Engineer: The target is nucleotide pyrophosphohydrolase from Roseburia: MQGKWVNLYNILKNIEEDFLDYQNRKNLLPIREQLNNIQEFAVWFLQKNPLGMDKEAFIQTKKEIIAILQDIVSAIEENDYVLMHDAITYGVMEYLKACNPELVEAE

The starting nanobody, numbered sequentially, is: QLQLVESGGGLVQAGGSLRLSCTASGSSFGMGWFRQGPGKEREFVASIIRISGSTYYVDSVKGRFTISRDNAKNTLYLQMNSLKSEDTAVYYCAAGDGPRSRRNLHWGKGTRVTVSS

Here is the predicted structure of the unmutated complex.
């Protein structure tokens, strides 16, 4: 599982770099191709509680993850690439870093 | 609603240090510091993300400022070392409730930092 999430992180990181460098910032197709993987990660996180959070911290985290997923759906429906970038960079990728501390140090 | 109270501002000589604190009334997705210097727009200084502990800094403060958080106390800190006159500003604590809530940032009232030559 850890290698799978590191791989997802690297894929999303490459997509985020393309958003900055090209007219690709308005093209949401690369992220749409990763939606199943993002959903799978979110479900796994909520089922396994991999950070060992207590009940109150986990309730807060569940709300955050649901909001991130809702933002991703809204960004696709509205073609809102700014919202998508925020949801990926400061949402999904931050949760991936939390589960894989080595990603924080590599930056 | 989420309330943010800053403290620790003051007058300090260039080259000195100061530690700002911000106590939050509740948990948030991310917290950070912004500042507004005389005649300038409010600018980002530093932030920390709740879930990962990731920190981000504006280039002009890297290596001099350190952001940290005490999760048990819901308190955010900004350790400011090697202060310069350009760091003179009102420093604001800010908190957001997730990626979408970045559009609905909560702000403290600010704490004044004056760096004298």

Analyst: All structures and effects here come from computed predictions of the interface, not from measurements.

Engineer: What do p.Phe29Ser and p.Ser52Glu do to the binder?

Analyst: Together they are expected to reduce affinity greatly, so the start remains the working design. Originally, Phe29 rests against target Glu64 and Tyr90, and Ser52 hydrogen-bonds to target Glu94. The candidate cannot be placed reliably. Losing the ring and putting an acid beside an acid are both plausible causes.

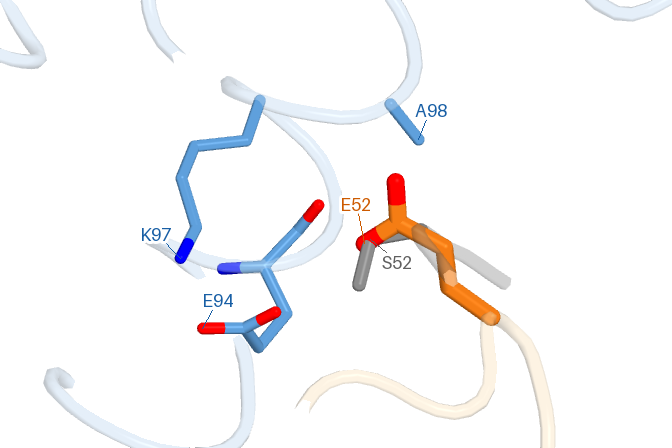
The p.Ser52Glu site, with the old side chain gray, the new one orange, and target Glu94, Lys97 and Ala98 blue. The close-ups each come from a single predicted structure, whose polar contacts are dashed; the discussion ignores those that don't recur across predictions.

Engineer: What about p.Ser54Ala?

Analyst: Predicted affinity is about unchanged, and Ser54 stays. Alanine lacks the hydroxyl that bonds to target Glu94 and only grazes that residue, so this bond seems dispensable.

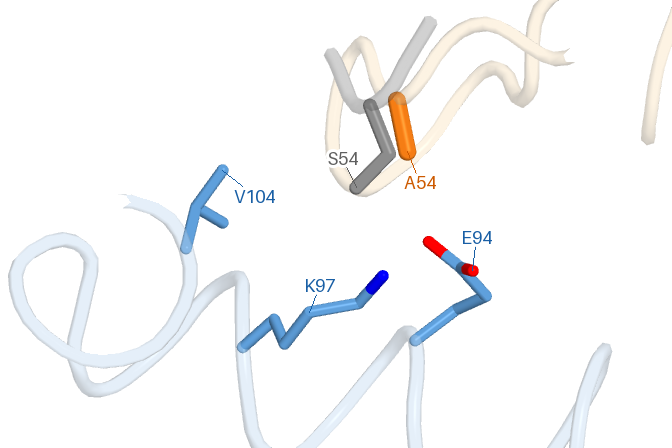
The p.Ser54Ala site with target Glu94, Lys97 and Val104.

Engineer: And p.Ser27His with p.Tyr56His?

Analyst: The pair is expected to leave affinity much the same and is not kept. His27 makes fuller contact with target Gln60 than serine does, while His56 loses tyrosine's hydrogen bonds to target Glu94 and Lys97. The effects may cancel, or both may be small.

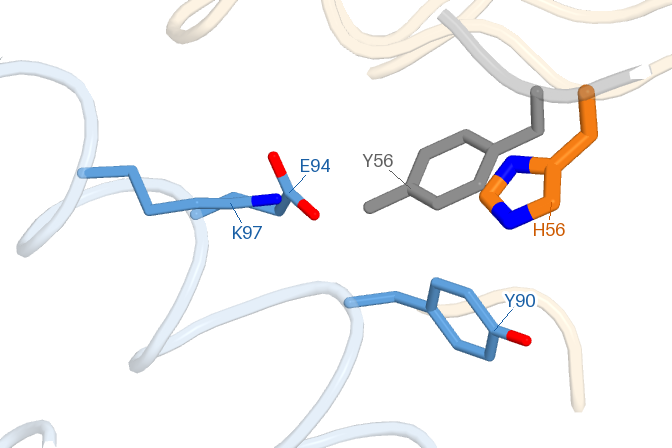
The p.Tyr56His site with target Tyr90, Glu94 and Lys97.

Engineer: How does p.Phe29Met with p.Ile51Asn fare?

Analyst: A large reduction in affinity is expected, so both are dropped. Binder Ile51 normally nestles among target Leu51, Met53, Glu94 and Tyr95, a largely hydrophobic patch that probably suits polar asparagine poorly. But the binder also loses its Phe29 ring, and no dependable pose emerges, so neither substitution can be singled out.

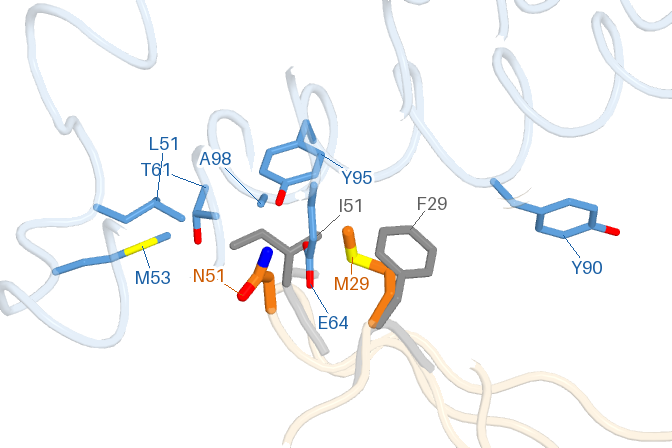
The p.Phe29Met and p.Ile51Asn candidate laid onto the earlier pose, with target residues including Leu51, Met53, Tyr90 and Tyr95.

Engineer: What happens with p.Ser101Ile?

Analyst: It is expected to enhance affinity and enters the working design. Neither side chain touches the target consistently, and binder Ile51 loses contact with target Met53, so the contacts do not explain the gain.

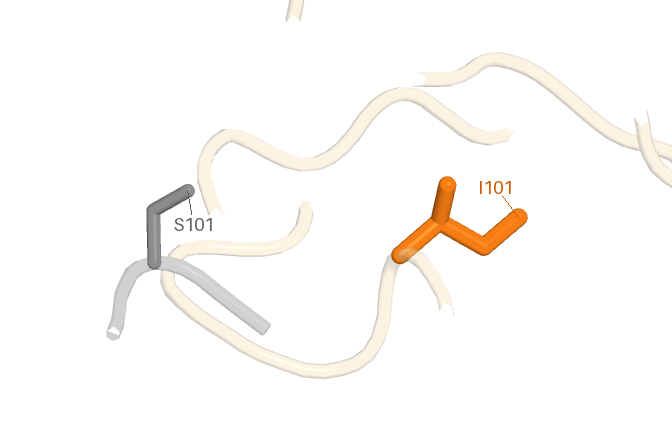
The p.Ser101Ile site, with the old binder laid onto the new pose and no target residue close enough to draw.

Engineer: And adding p.Asn104Ile with p.Leu105Asp?

Analyst: This candidate is expected to enhance affinity greatly, and both substitutions carry forward. Neither position has a stable target contact before or after, but binder Ile101 now lies against target Tyr90. The pair may act indirectly by reshaping the loop.

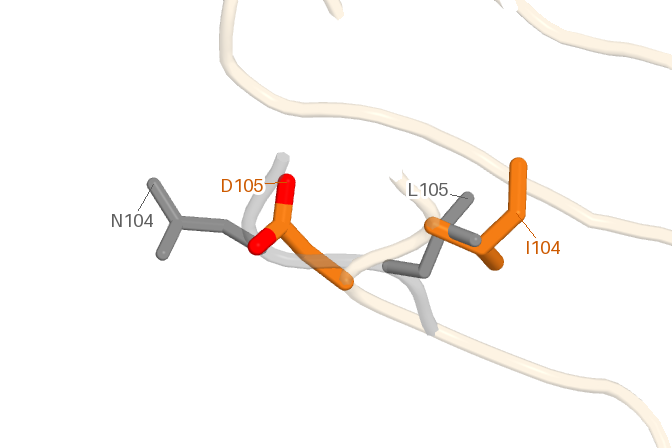
The p.Asn104Ile and p.Leu105Asp sites, with the old binder laid onto the new pose and no target residue within drawing range.

Engineer: What does p.Pro99Arg do?

Analyst: Expected affinity falls sharply, so Pro99 stays. Proline fits against target Ile68, Ala87 and Tyr90, whereas arginine meets target Ala67 and forms a salt bridge with Asp71. The charge pair apparently cannot replace a compact ring that covers a hydrophobic surface and restrains the loop.

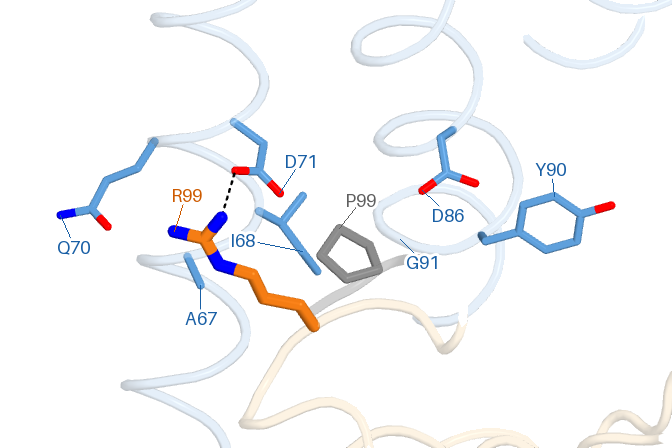
The p.Pro99Arg site with target residues including Ala67, Ile68, Asp71 and Tyr90.

Engineer: How about p.Phe29Ala with p.Arg50Lys?

Analyst: They are expected to reduce affinity severely, and neither is retained. Ala29 still touches target Glu64 but loses Ile68 and Tyr90. Arg50 contacts target Gln60, hydrogen-bonds to Thr61 and pairs with Glu64, while lysine holds none of these. Charge alone seems unable to preserve that network, though the two losses cannot be weighed separately.

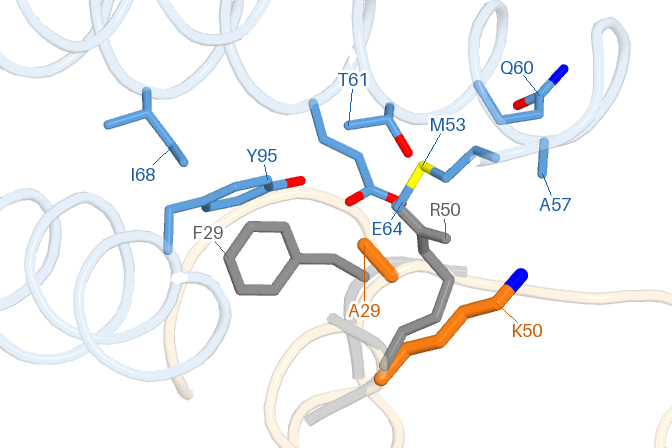
The p.Phe29Ala and p.Arg50Lys sites with target residues including Gln60, Thr61, Glu64 and Ile68.

Engineer: And p.Phe29Tyr?

Analyst: It is expected to reduce affinity, so phenylalanine remains. Tyrosine keeps target Glu64 and hydrogen-bonds to the backbone of Tyr90, but gives up the packing against Ile68 and Tyr90. Accommodating the hydroxyl may pull the ring out of its hydrophobic seat.

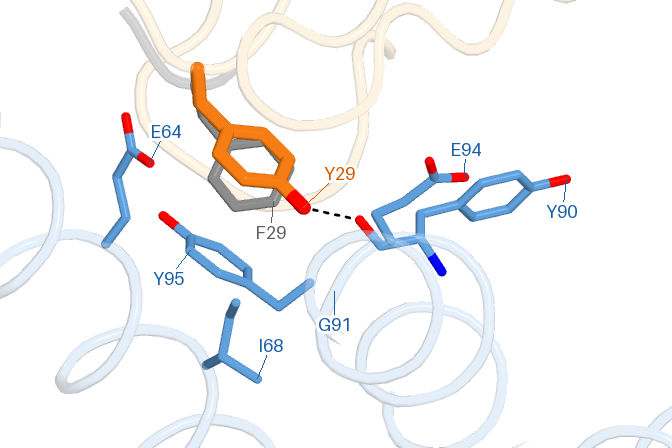
The p.Phe29Tyr site with target residues including Glu64, Ile68 and Tyr90.

Engineer: What comes of p.Pro99His?

Analyst: A steep reduction in affinity is predicted, and the working design stands. Histidine keeps proline's partners, adds target Ala67 and Gly91, and hydrogen-bonds to Asp71. However, binder Phe29 loses target Tyr90, and binder Ser27 loses target Gln60. As with arginine, proline's shape may matter more than added contacts.

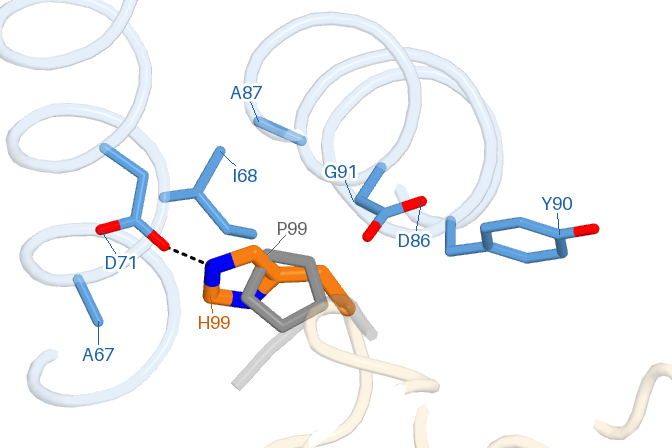
The p.Pro99His site with target residues including Ile68, Asp71, Ala87 and Tyr90.

Engineer: What about p.Ile101Phe?

Analyst: That substitution is expected to reduce affinity and is set aside. Isoleucine leans on target Tyr90, but phenylalanine finds no lasting partner. The larger, flat side chain may fit this loop less well.

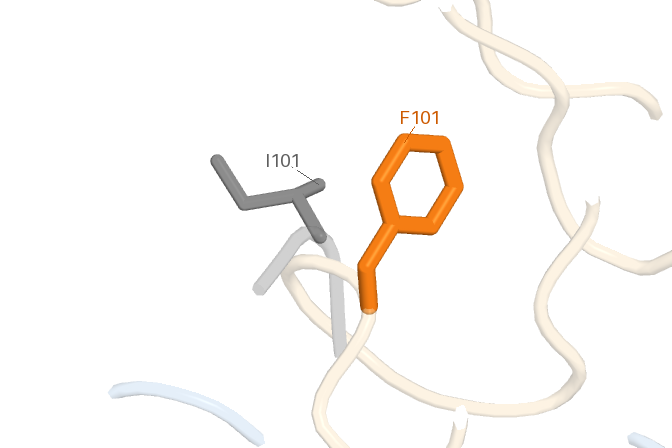
The p.Ile101Phe site, with the old binder laid onto the new pose and no target residue near enough to show.

Engineer: And p.Arg100Ser?

Analyst: Enhanced affinity is expected, so serine joins the working design. Arginine at this stage simply rests against target Asp86. Serine keeps that contact and adds a hydrogen bond to it, which may outweigh binder Ile101 parting from target Tyr90.

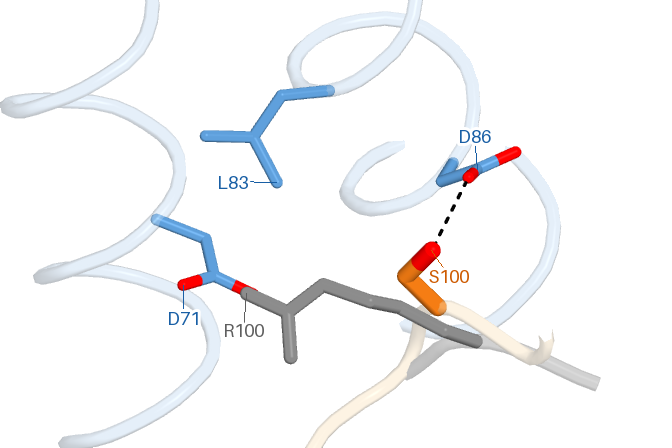
The p.Arg100Ser site with target Asp71, Leu83 and Asp86.

Engineer: How does p.Gly96Arg with p.Ser100Glu compare?

Analyst: The pair is expected to enhance affinity, and both are kept. Arg96 just brushes target Tyr90, where glycine has no consistent contact. Glu100 trades serine's bond to target Asp86 for contact with Leu83, despite nearing the like charge of Asp71. Meanwhile, binder Ile101 bonds through its backbone to target Asp86 and regains Tyr90, and binder Pro99 reaches target Asp71. The loop may sit better overall, but neither substitution can take sole credit.

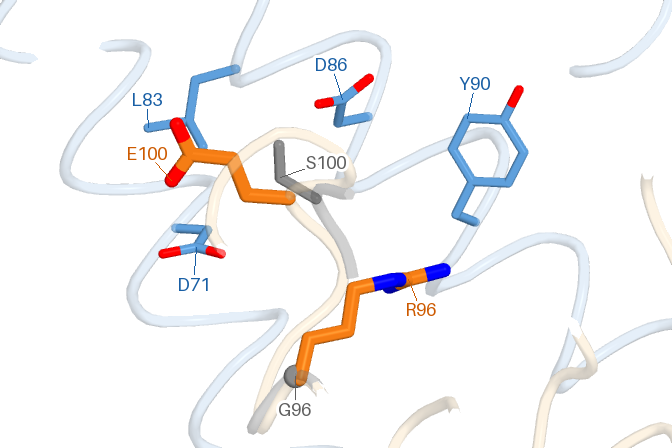
The p.Gly96Arg and p.Ser100Glu sites with target Asp71, Leu83, Asp86 and Tyr90.

Engineer: What does p.Phe29Arg do?

Analyst: It is expected to reduce affinity greatly and is not adopted. Arginine gains a salt bridge to target Asp71 but abandons Ile68 and Tyr90, while binder Pro99 loses target Ile68 and Ala87. Again, a charge pair seems a poor exchange for hydrophobic packing.

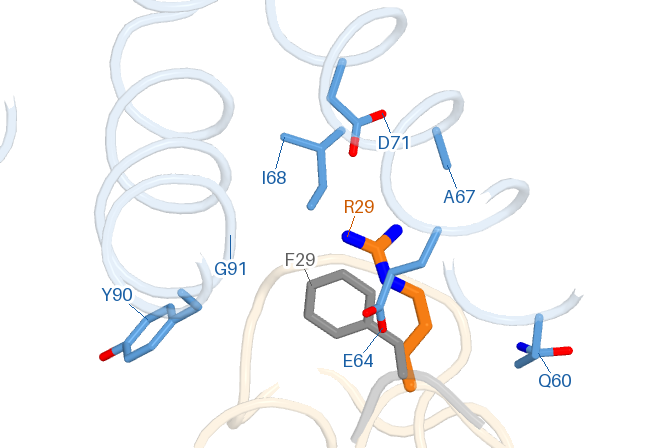
The p.Phe29Arg site with target residues including Glu64, Ile68, Asp71 and Tyr90.

Engineer: And p.Ile49Glu with p.Arg50Ser?

Analyst: Predicted affinity drops steeply, so neither carries forward. Glu49 touches target Glu94 as isoleucine does, but brings a negative charge. Ser50 loses arginine's whole network with target Gln60, Thr61 and Glu64, and binder Phe29 slips off target Tyr90. Either substitution could contribute.

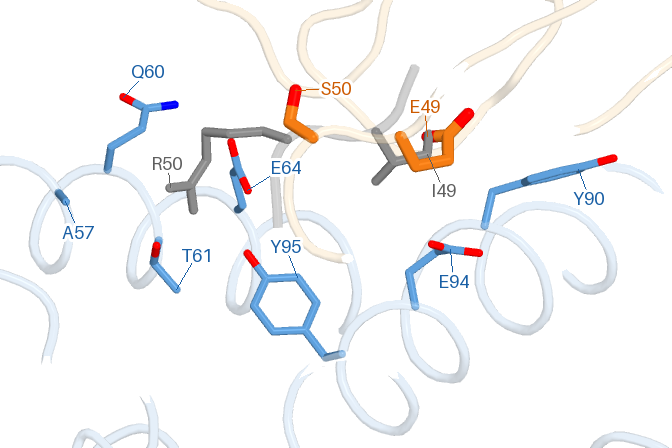
The p.Ile49Glu and p.Arg50Ser sites with target residues including Gln60, Thr61, Glu64 and Glu94.

Engineer: What about p.Arg50Thr with p.Glu100Ser?

Analyst: This candidate is expected to reduce affinity sharply and is discarded. Threonine holds none of arginine's contacts. Ser100 recovers its bond to target Asp86, while the backbone of binder Ile101 loses its own. Serine is tolerated at position 100 in an earlier candidate, so losing Arg50 is the likelier cause, though it is not isolated.

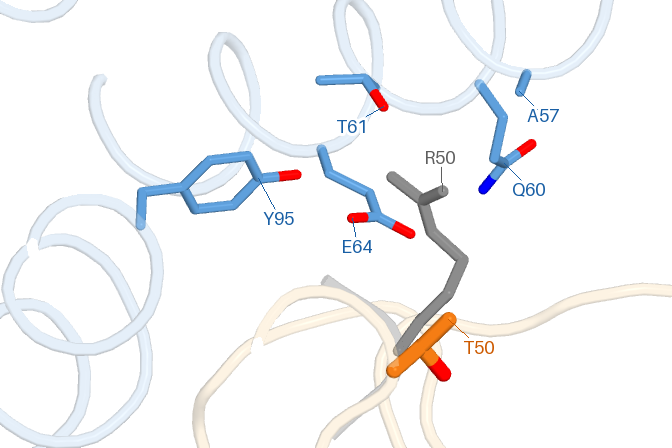
The p.Arg50Thr site with target residues including Gln60, Thr61 and Glu64.

Engineer: Which design comes out best overall?

Analyst: The one carrying p.Gly96Arg, p.Arg100Glu, p.Ser101Ile, p.Asn104Ile and p.Leu105Asp, which together are expected to enhance affinity greatly over the start. Its modelled interface is confident, and its sequence is: QLQLVESGGGLVQAGGSLRLSCTASGSSFGMGWFRQGPGKEREFVASIIRISGSTYYVDSVKGRFTISRDNAKNTLYLQMNSLKSEDTAVYYCAARDGPEIRRIDHWGKGTRVTVSS

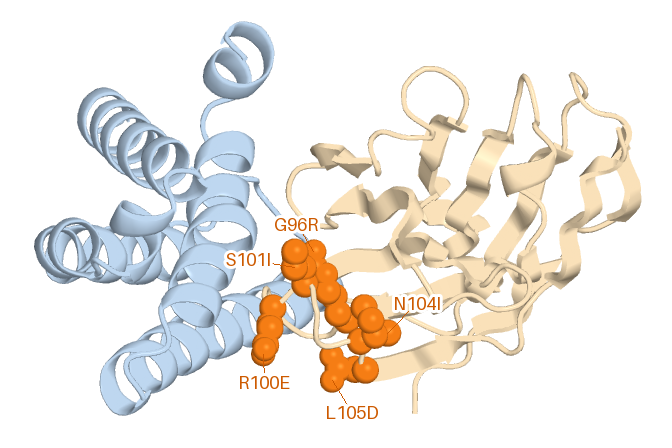
The whole final complex, with the target pale blue, the binder pale orange and side chains that differ from the start as orange spheres.

Engineer: So what does this target want from a binder?

Analyst: The predictions favor phenylalanine at binder position 29 and proline at 99, covering the hydrophobic surface around target Ile68 and Tyr90. They also favor Arg50 facing target Thr61 and Glu64, and hydrophobic Ile51 beside target Leu51 and Tyr95, although that evidence comes from paired substitutions. Binder Ser52, Ser54 and Tyr56 offer hydroxyls to target Glu94, with Ser54 apparently dispensable, and binder Arg102 forms a salt bridge with target Asp86.

The predicted gains lie in the loop around binder Pro99: serine at 100, or glutamate there together with Arg96, isoleucine at 101, and Ile104 with Asp105. The predictions argue against replacing Arg50, putting phenylalanine at 101, or exchanging the fit of Phe29 and Pro99 for new hydrogen bonds or salt bridges. More tentatively, they disfavor acidic side chains beside target Glu94.